# Mutating a nanobody against a Roseivirga nucleoside 2-deoxyribosyltransferase

The target is nucleoside 2-deoxyribosyltransferase from an unclassified Roseivirga.

Target sequence: MTLYLYLQVKPLEKVKFGSYLVEALQNLSLELNAIDLDSHSESFVVTKATEAISKAEKLILHLDVIDNEPVGSIGIIFETIRRNRQPLLCIREGVHHNIDKMLKLSGTAPHEVDSKASAIELISDFLTTQS

Starting nanobody, numbered sequentially along the chain: QVQLVETGGGLVQAGGSLRLSCVASGGTSSIFLMGWFRQAPGKERDFVAGIVIKNGYTYYQDSVKGRFTISRDNAKNTVYLQMNSLKPEDTAVYYCKATLLPSASRTEENIVWGRGTLVTVSS

Structure prediction before any mutation:
């Protein structure tokens, strides 16, 4: 089972209520679970999400970030992914230097996306790979 | 093994229209997605449009929205790209792509490309 994880690192007033990709992902008619978190999520919520990450066969990490924003409790997500070494697709909107460093340490090469269609194509290709 | 053959390319004046076809053969029941990409000279291959085979859901690159329409004829295993209001910037080789559901016999190759069809839009 594939877990889609939408992470926002933004000032609280800029945090969106959910991913713009969810409708498209539902129309792909493939089994995946979705979790969204942001840099203001409470630690116990983030800890619960790490349990779901550890059970997933494949991960999609969708980063929506603004540089120089504190990562907050969701920083542990990057370490969890690094330790587990599951098949991972990382897509990224925006730039965040500290997150880029954490991704590099995990050997993760993010795909920069500038459109909904590009994200759908990357996710669709990834969903059809074997775990 | 799935094979894809594109047709319908050619030379057309700006403002004109073309319809591309991509016929899939071999193992077509495993096809999950089909789509069109294009590659202009000296450029990377870019996404144009895609369609989910099971439910007909479509998605487009922003630069072609409203001008191009992707569609599928399930009975013919064919995907079309109707291209209207063509611009010189649309000049490229257009490639059909199929994404296949995983199976034991295709554990490493789940993407299939066609050979491409040239579209030239003259000003």
């Amino acid at each position: 089972m594939t877990l889609y994880l939408y992470l926002q690192v933004k000032p609280l007033e800029k945090v969106k209520f959910g991913s713009y990709l969810v409708e498209a992902l539902q129309n792909l008619s493939l089994e995946l679970n979705a979790i969204d978190l942001d840099s203001h999520s409470e630690s116990f919520v983030v800890t619960k999400a790490t349990e779901a990450i550890s059970k997933a066969e494949k991960l999609i990490l969708h980063l929506d970030v603004i540089d120089n924003e504190p990562v907050g409790s969701i920083g542990i997500i990057f370490e969890t992914i690094r330790r587990n070494r599951q098949p991972l697709l990382c897509i990224r909107e925006g730039v965040h230097h500290n997150i880029d460093k954490m991704l590099k340490l995990s050997g993760t090469a993010p795909h920069e996306v500038d459109s909904k269609a590009s994200a759908i194509e990357l996710i669709s290709d990834f969903l059809t790979t074997q775990s | 093994q799935v094979q894809l053959v594109e047709t319908g390319g050619g030379l057309v004046q700006a403002g004109g229209s073309l319809r591309l076809s991509c016929v899939a053969s071999g193992g077509t029941s495993s096809i999950f997605l089909m789509g069109w990409f294009r590659q202009a000279p000296g450029k990377e291959r870019d996404f144009v449009a895609g369609i989910v085979i099971k439910n007909g859901y479509t998605y487009y690159q922003d630069s072609v929205k409203g001008r191009f329409t992707i569609s599928r004829d399930n009975a013919k295993n064919t995907v079309y790209l109707q291209m209207n209001s063509l611009k010189p910037e649309d000049t490229a080789v257009y490639y059909c792509k199929a994404t296949l559901l995983p199976s034991a016999s295709r554990t490493e190759e789940n993407i299939v490309w066609g050979r491409g069809t040239l579209v030239t839009v003259s000003s």

Every structure and binding effect described here is a computational prediction, not something measured in a lab.

## K97H and A104L

The starting nanobody is our first template, the design each mutant is built from and compared with. In its CDR3 loop, K97 forms salt bridges with the target's E121 and D125, while A104 grazes target Q130.

With K97H and A104L, the nanobody likely ranks far below the template as a binder. No reliable bound structure emerges. Histidine is shorter than lysine and mostly neutral, so lost salt bridges are a plausible cause, though A104L may contribute.

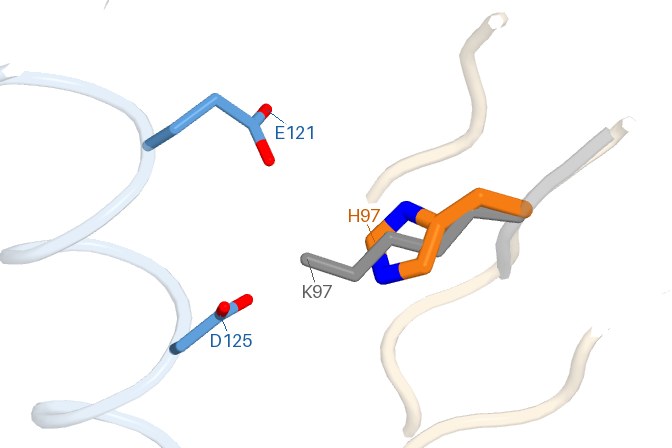
K97H laid onto the template's pose near target E121 and D125, with the old side chain gray, the new one orange and target residues blue. Only one of the repeated predictions is pictured each time, with dashes for its possible hydrogen bonds; the discussion ignores those that don't recur across predictions.

## F32L, L33K and I111Q

In the binder's CDR1, F32 rests against target L28, L30 and T128, and L33 brushes target L28 and S124. In CDR3, I111 lies against target D125.

This mutant versus the template, in predicted binding: advantage to the mutant, which becomes the new template. K33 forms salt bridges with target E121 and D125 and hydrogen-bonds to S124. L32 and Q111 touch their old partners only lightly, while the binder's unchanged Q61 gains hydrogen bonds to target S115 and S118. A second lysine beside two acids is the likeliest source of the gain, although the three mutations are not separated.

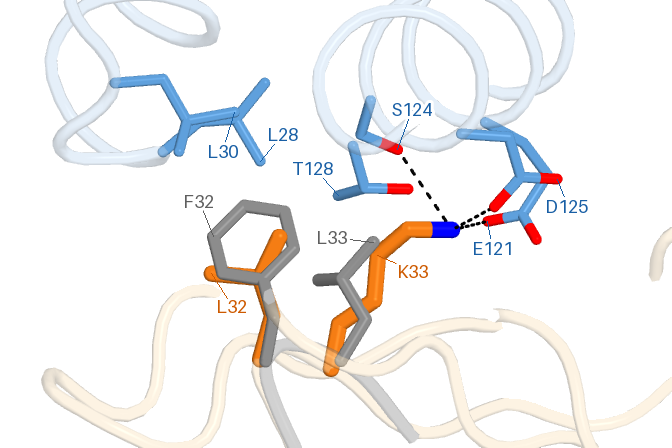
L33K and F32L with target L28, L30, E121, S124, D125 and T128.

## L32H and K97R

The new template's L32 lightly touches target L28, L30 and T128, and its K97 still pairs with target E121 and D125.

Swapping in L32H and K97R is expected to leave the nanobody a much weaker binder. It has no dependable placement on the target. Arginine keeps the positive charge, so either its bulkier tip fits poorly or histidine is too polar for the target's leucines, or perhaps both.

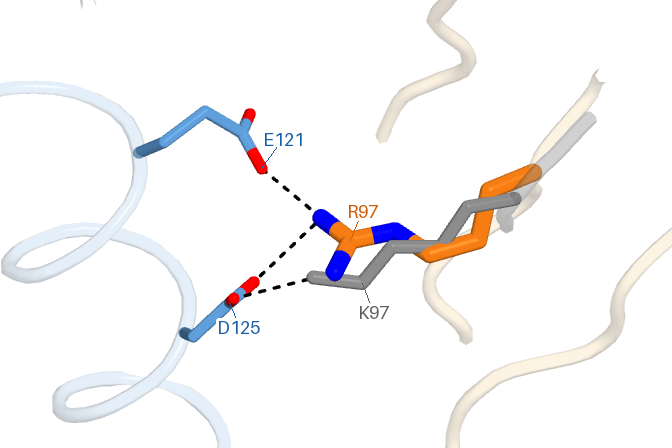
K97R beside target E121 and D125.

## Y59E and K97Y

Y59, in the binder's CDR2, lies against target A117, I120 and E121 and hydrogen-bonds to that glutamate. Binder K97 bridges to the same E121 and to D125.

In terms of predicted binding, this pair is a large step backward from the template. The model cannot settle on a complex. Removing a positive charge and adding a negative one probably sets the binder against the target's acidic patch.

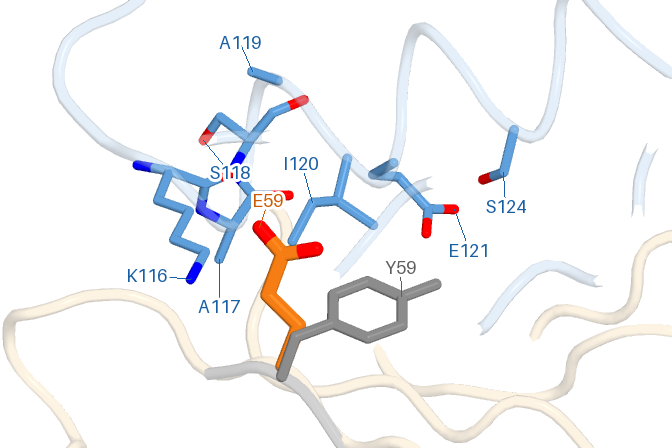
Y59E laid onto the template's pose, near target A117, I120 and E121.

## K97Y and P102N

Both mutations fall in CDR3, where K97 pairs with the two target acids and P102 sits against target T128 and Q130.

With K97Y and P102N, the nanobody likely ranks well below the template, and its contacts are too uncertain to read. Tyrosine cannot replace a salt bridge, and losing proline may also loosen the loop.

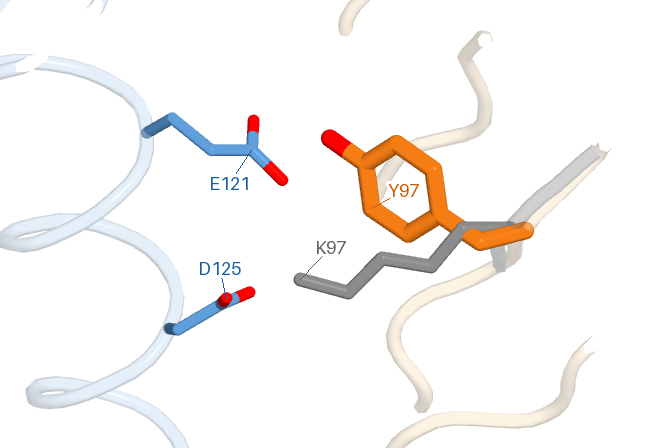
K97Y overlaid on the template's pose, with target E121 and D125.

## L32R, Y57F and P102A

Binder L32 skims target L28, L30 and T128. Y57, in CDR2, leans on target A24 and N27, and binder P102 meets target T128 and Q130.

This trio versus the template, in computed binding: a wide advantage to the template. No convincing complex forms. Arginine would bring a charge next to two target leucines, which may be costly, but the lost hydroxyl and proline ring could matter too.

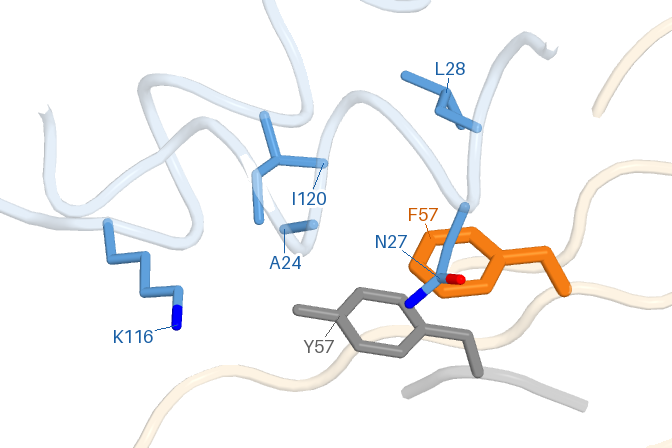
Y57F near target A24, N27 and L28.

## Y57T and N110T

The binder's Y57 rests on target A24 and N27, while N110 in CDR3 hydrogen-bonds to the backbone of target T128.

Swapping in two threonines is predicted to leave the nanobody a weaker binder. It docks differently: T57 has no lasting contact, and T110 hydrogen-bonds to the backbone of target A34. The shorter side chains may fail to reach the partners that held the original arrangement.

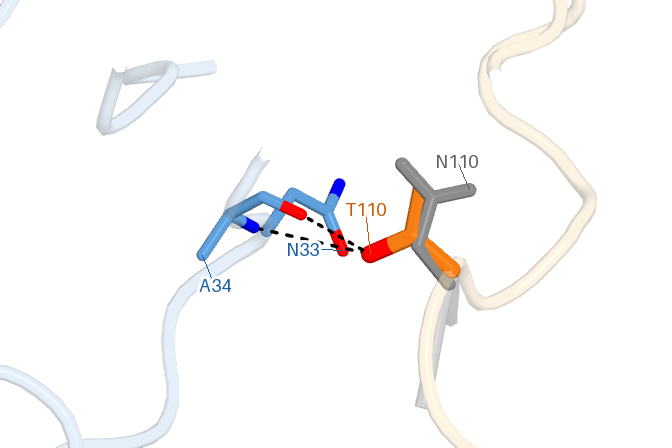
N110T near target N33 and A34, with the template laid onto the new pose.

## L32V, Y57F and L100Y

Binder L32 makes glancing contact with target L28, L30 and T128, and L100 in CDR3 just reaches that same threonine. Binder Y57 covers target A24 and N27.

For modelled binding, these mutations are a big step back from the template. There is no trustworthy structure to explain why. Y57F has now appeared in two poor mutants, but each time alongside other changes.

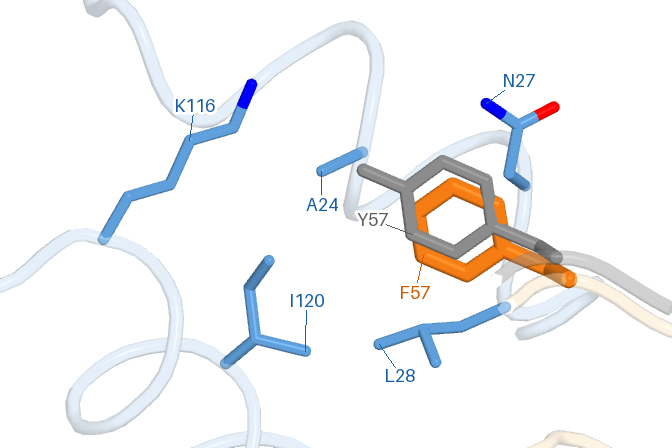
Y57F with target A24, N27, L28, K116 and I120.

## K33T, Y57F and S103P

Binder K33 engages target E121, D125 and S124. Binder Y57 sits on target A24 and N27, and S103 in CDR3 grazes target Q130.

With these three mutations, the nanobody likely falls far below the template as a binder. Its position on the target is unresolved. Threonine has neither the charge nor the reach of lysine, which could account for the loss without clearing the other two mutations.

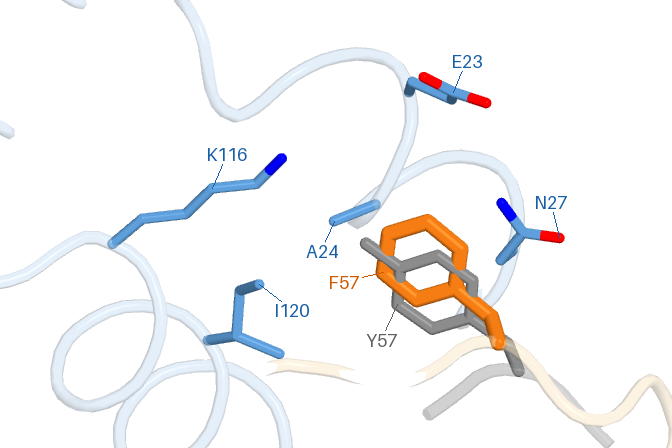
Y57F beside target E23, A24 and N27.

## K33Y and Y59F

These binder residues share a partner in target E121. K33 forms salt bridges with it and D125, while Y59 hydrogen-bonds to it and lies against target A117 and I120.

K33Y and Y59F versus the template: a large predicted binding advantage to the template. The mutant finds no clear docking position. It gives up both a charge and a hydroxyl directed at E121, suggesting that aromatic bulk alone does not satisfy this site.

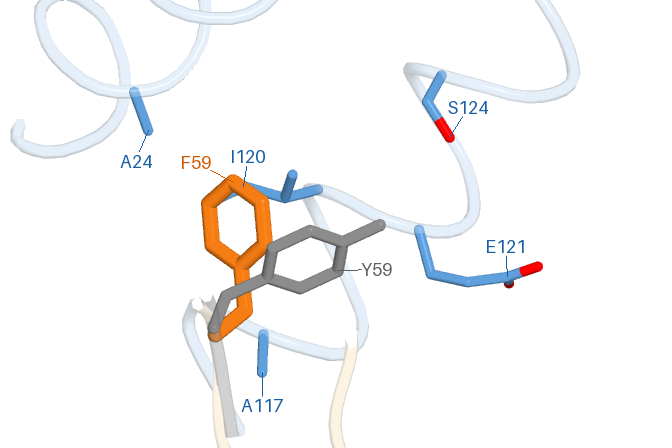
Y59F near target A117, I120 and E121.

## Y57P and Y59W

Of these two CDR2 tyrosines, Y57 contacts target A24 and N27, and Y59 contacts target A117, I120 and E121.

Swapping in proline and tryptophan is expected to make the nanobody a far weaker binder. No bound arrangement is credible. Proline may distort the backbone, and the larger tryptophan may be unable to reproduce tyrosine's hydrogen bond.

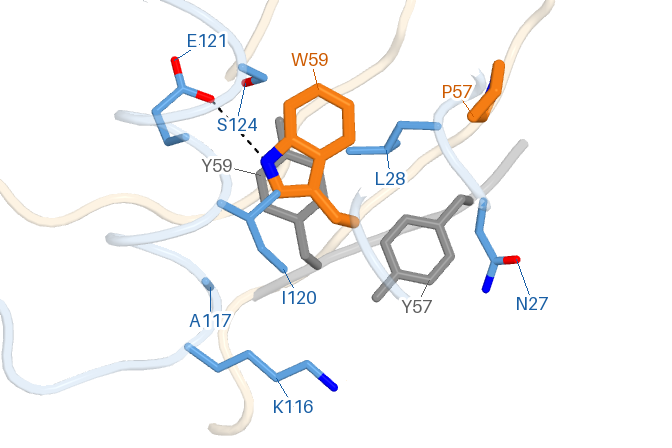
Y59W and Y57P with target N27, A117, I120 and E121.

## L32F and A104S

Binder L32 only brushes target L28, L30 and T128, and L32F returns it to the starting residue. Binder A104 has no consistent target contact.

In terms of predicted binding, this pair is an improvement over the template, and both mutations carry forward. F32 again nestles against all three target residues, while S104 just touches target Q130. The larger ring probably fills this hydrophobic patch better than leucine, hinting that F32L was a passenger in the earlier gain. A contribution from A104S cannot be excluded.

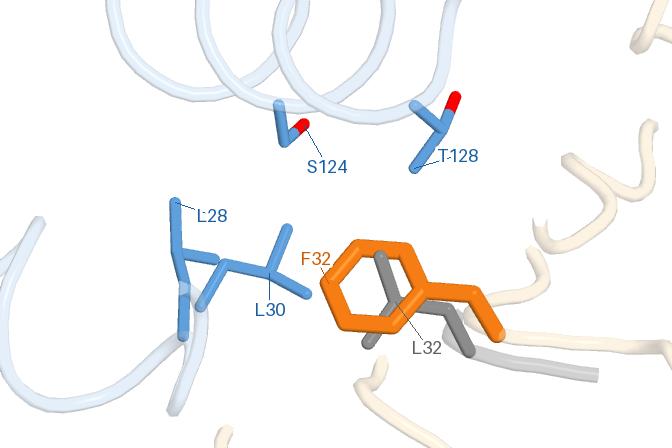
L32F with target L28, L30, S124 and T128.

## Y59K and N110D

In the updated template, Y59 lies against target I120 and hydrogen-bonds to E121. Binder N110 hydrogen-bonds to both the backbone and side chain of target T128.

With Y59K and N110D, the nanobody likely ranks far beneath the template, with no well-defined complex. Lysine might seem suited to a nearby glutamate, but it lacks tyrosine's flat packing surface. Aspartate, meanwhile, cannot donate hydrogen bonds as asparagine's amide does. Either could be responsible.

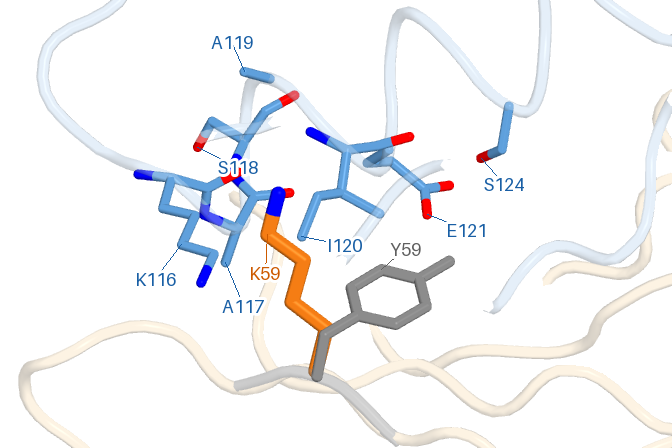
Y59K laid onto the template's pose, near target I120 and E121.

## K33Y, T99H and N110Q

Binder K33 holds target E121, D125 and S124. In CDR3, T99 hydrogen-bonds to target D125 and presses against T128, which is also the partner of binder N110.

This mutant versus the template, in modelled binding: a strong advantage to the template. The new contacts cannot be assigned. Losing the lysine's salt bridges may be enough, and the larger residues at 99 and 110 could add crowding.

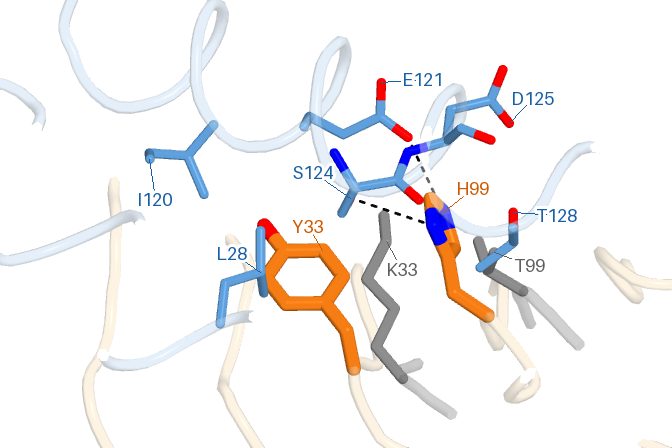
K33Y and T99H with target E121, S124, D125 and T128.

## Y59K, P102V and S103T

Binder Y59 meets target I120 and E121. In CDR3, P102 rests on target T128, and S103 makes a backbone hydrogen bond with target Q130.

Swapping in this set is predicted to weaken binding greatly. The model offers no reliable placement. Removing the ring at 59 is again a suspect, although two adjacent beta-branched residues could also reshape CDR3.

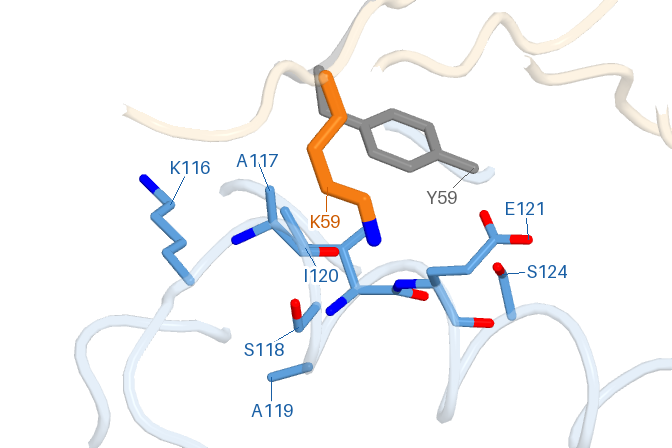
Y59K overlaid on the template's pose, with target A117, I120, E121 and S124.

## Y57G, Y59D and S104D

The binder's Y57 covers target A24 and N27, its Y59 covers target I120 and E121, and its S104 skims target Q130.

In computed binding, these mutations are a major step backward from the template. No firm binding position emerges. Stripping both rings probably removes useful packing, and aspartate at 59 would face a like charge on target E121.

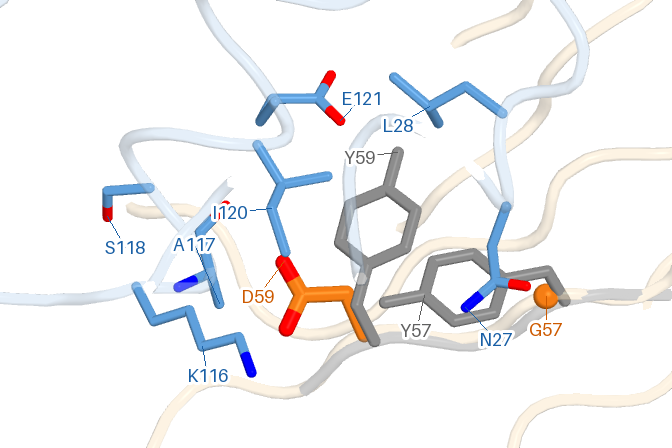
Y59D and Y57G laid onto the template's pose, near target N27, I120 and E121.

## Y57H and Y59M

Here only the two CDR2 tyrosines change: Y57, next to target A24 and N27, and Y59, next to target I120 and E121.

With Y57H and Y59M, the nanobody likely ranks far below the template as a binder. It shifts to a different position, with H57 against target L12 and M59 against target F17. The move suggests that the tyrosines help select the original site, and that the new contacts are poor compensation.

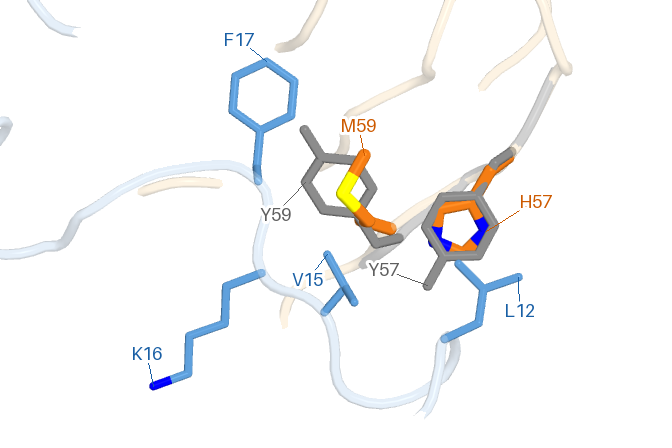
Y59M and Y57H near target L12 and F17, with the template laid onto the new pose.

## K33I, Y57F and Y59L

Binder K33 pairs with target E121 and D125. Binder Y57 lies on target A24 and N27, and binder Y59 touches target I120 and hydrogen-bonds to E121.

This trio versus the template, in expected binding: advantage to the template by a wide margin. The mutant has no dependable bound structure. All three replacements are nonpolar, so the target's acids plausibly lose partners that extra hydrophobicity cannot replace.

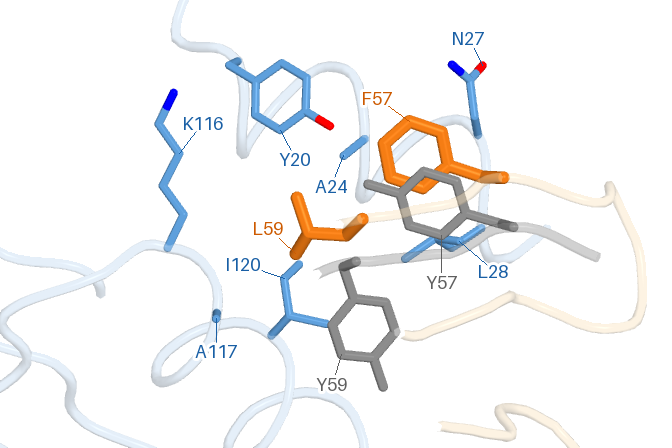
Y57F and Y59L with target A24, N27, A117 and I120.

## The final design and what the target wants

The best design comes from the L32F and A104S mutant. It differs from the start by L33K, A104S and I111Q and is predicted to bind far better, with moderate confidence in the modelled interface.

Final sequence: QVQLVETGGGLVQAGGSLRLSCVASGGTSSIFKMGWFRQAPGKERDFVAGIVIKNGYTYYQDSVKGRFTISRDNAKNTVYLQMNSLKPEDTAVYYCKATLLPSSSRTEENQVWGRGTLVTVSS

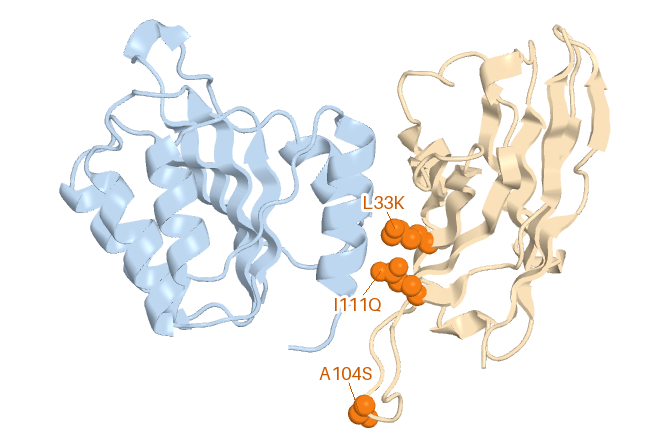
The final complex, with the target pale blue, the binder pale orange and the side chains that differ from the start as orange spheres.

The predictions favor a binder built around the target's helical acids, E121 and D125. Lysines at binder positions 33 and 97 pair with both. Binder Y59 adds a hydrogen bond to target E121, and binder T99 and Q111 do the same for target D125. From the framework, F37 and F47 lie against target E121, and Q61 hydrogen-bonds to target S115 and S118.

Around this charged center, the predictions favor aromatic rings: phenylalanine at binder position 32 for target L28, L30 and T128, tyrosine at 57 for target A24 and N27, and tyrosine at 59 for target I120. At the edges, binder N55 hydrogen-bonds to target N27 and S29, while binder P102, S103 and N110 hold the stretch around target T128 and Q130.

They disfavor replacing either lysine, placing an acid at binder position 59, or trading away either tyrosine. Even mutants with conservative changes such as K97R, Y57F or Y59F fare badly. Because every mutant carries several mutations, the evidence is firmer for this overall pattern than for any single residue.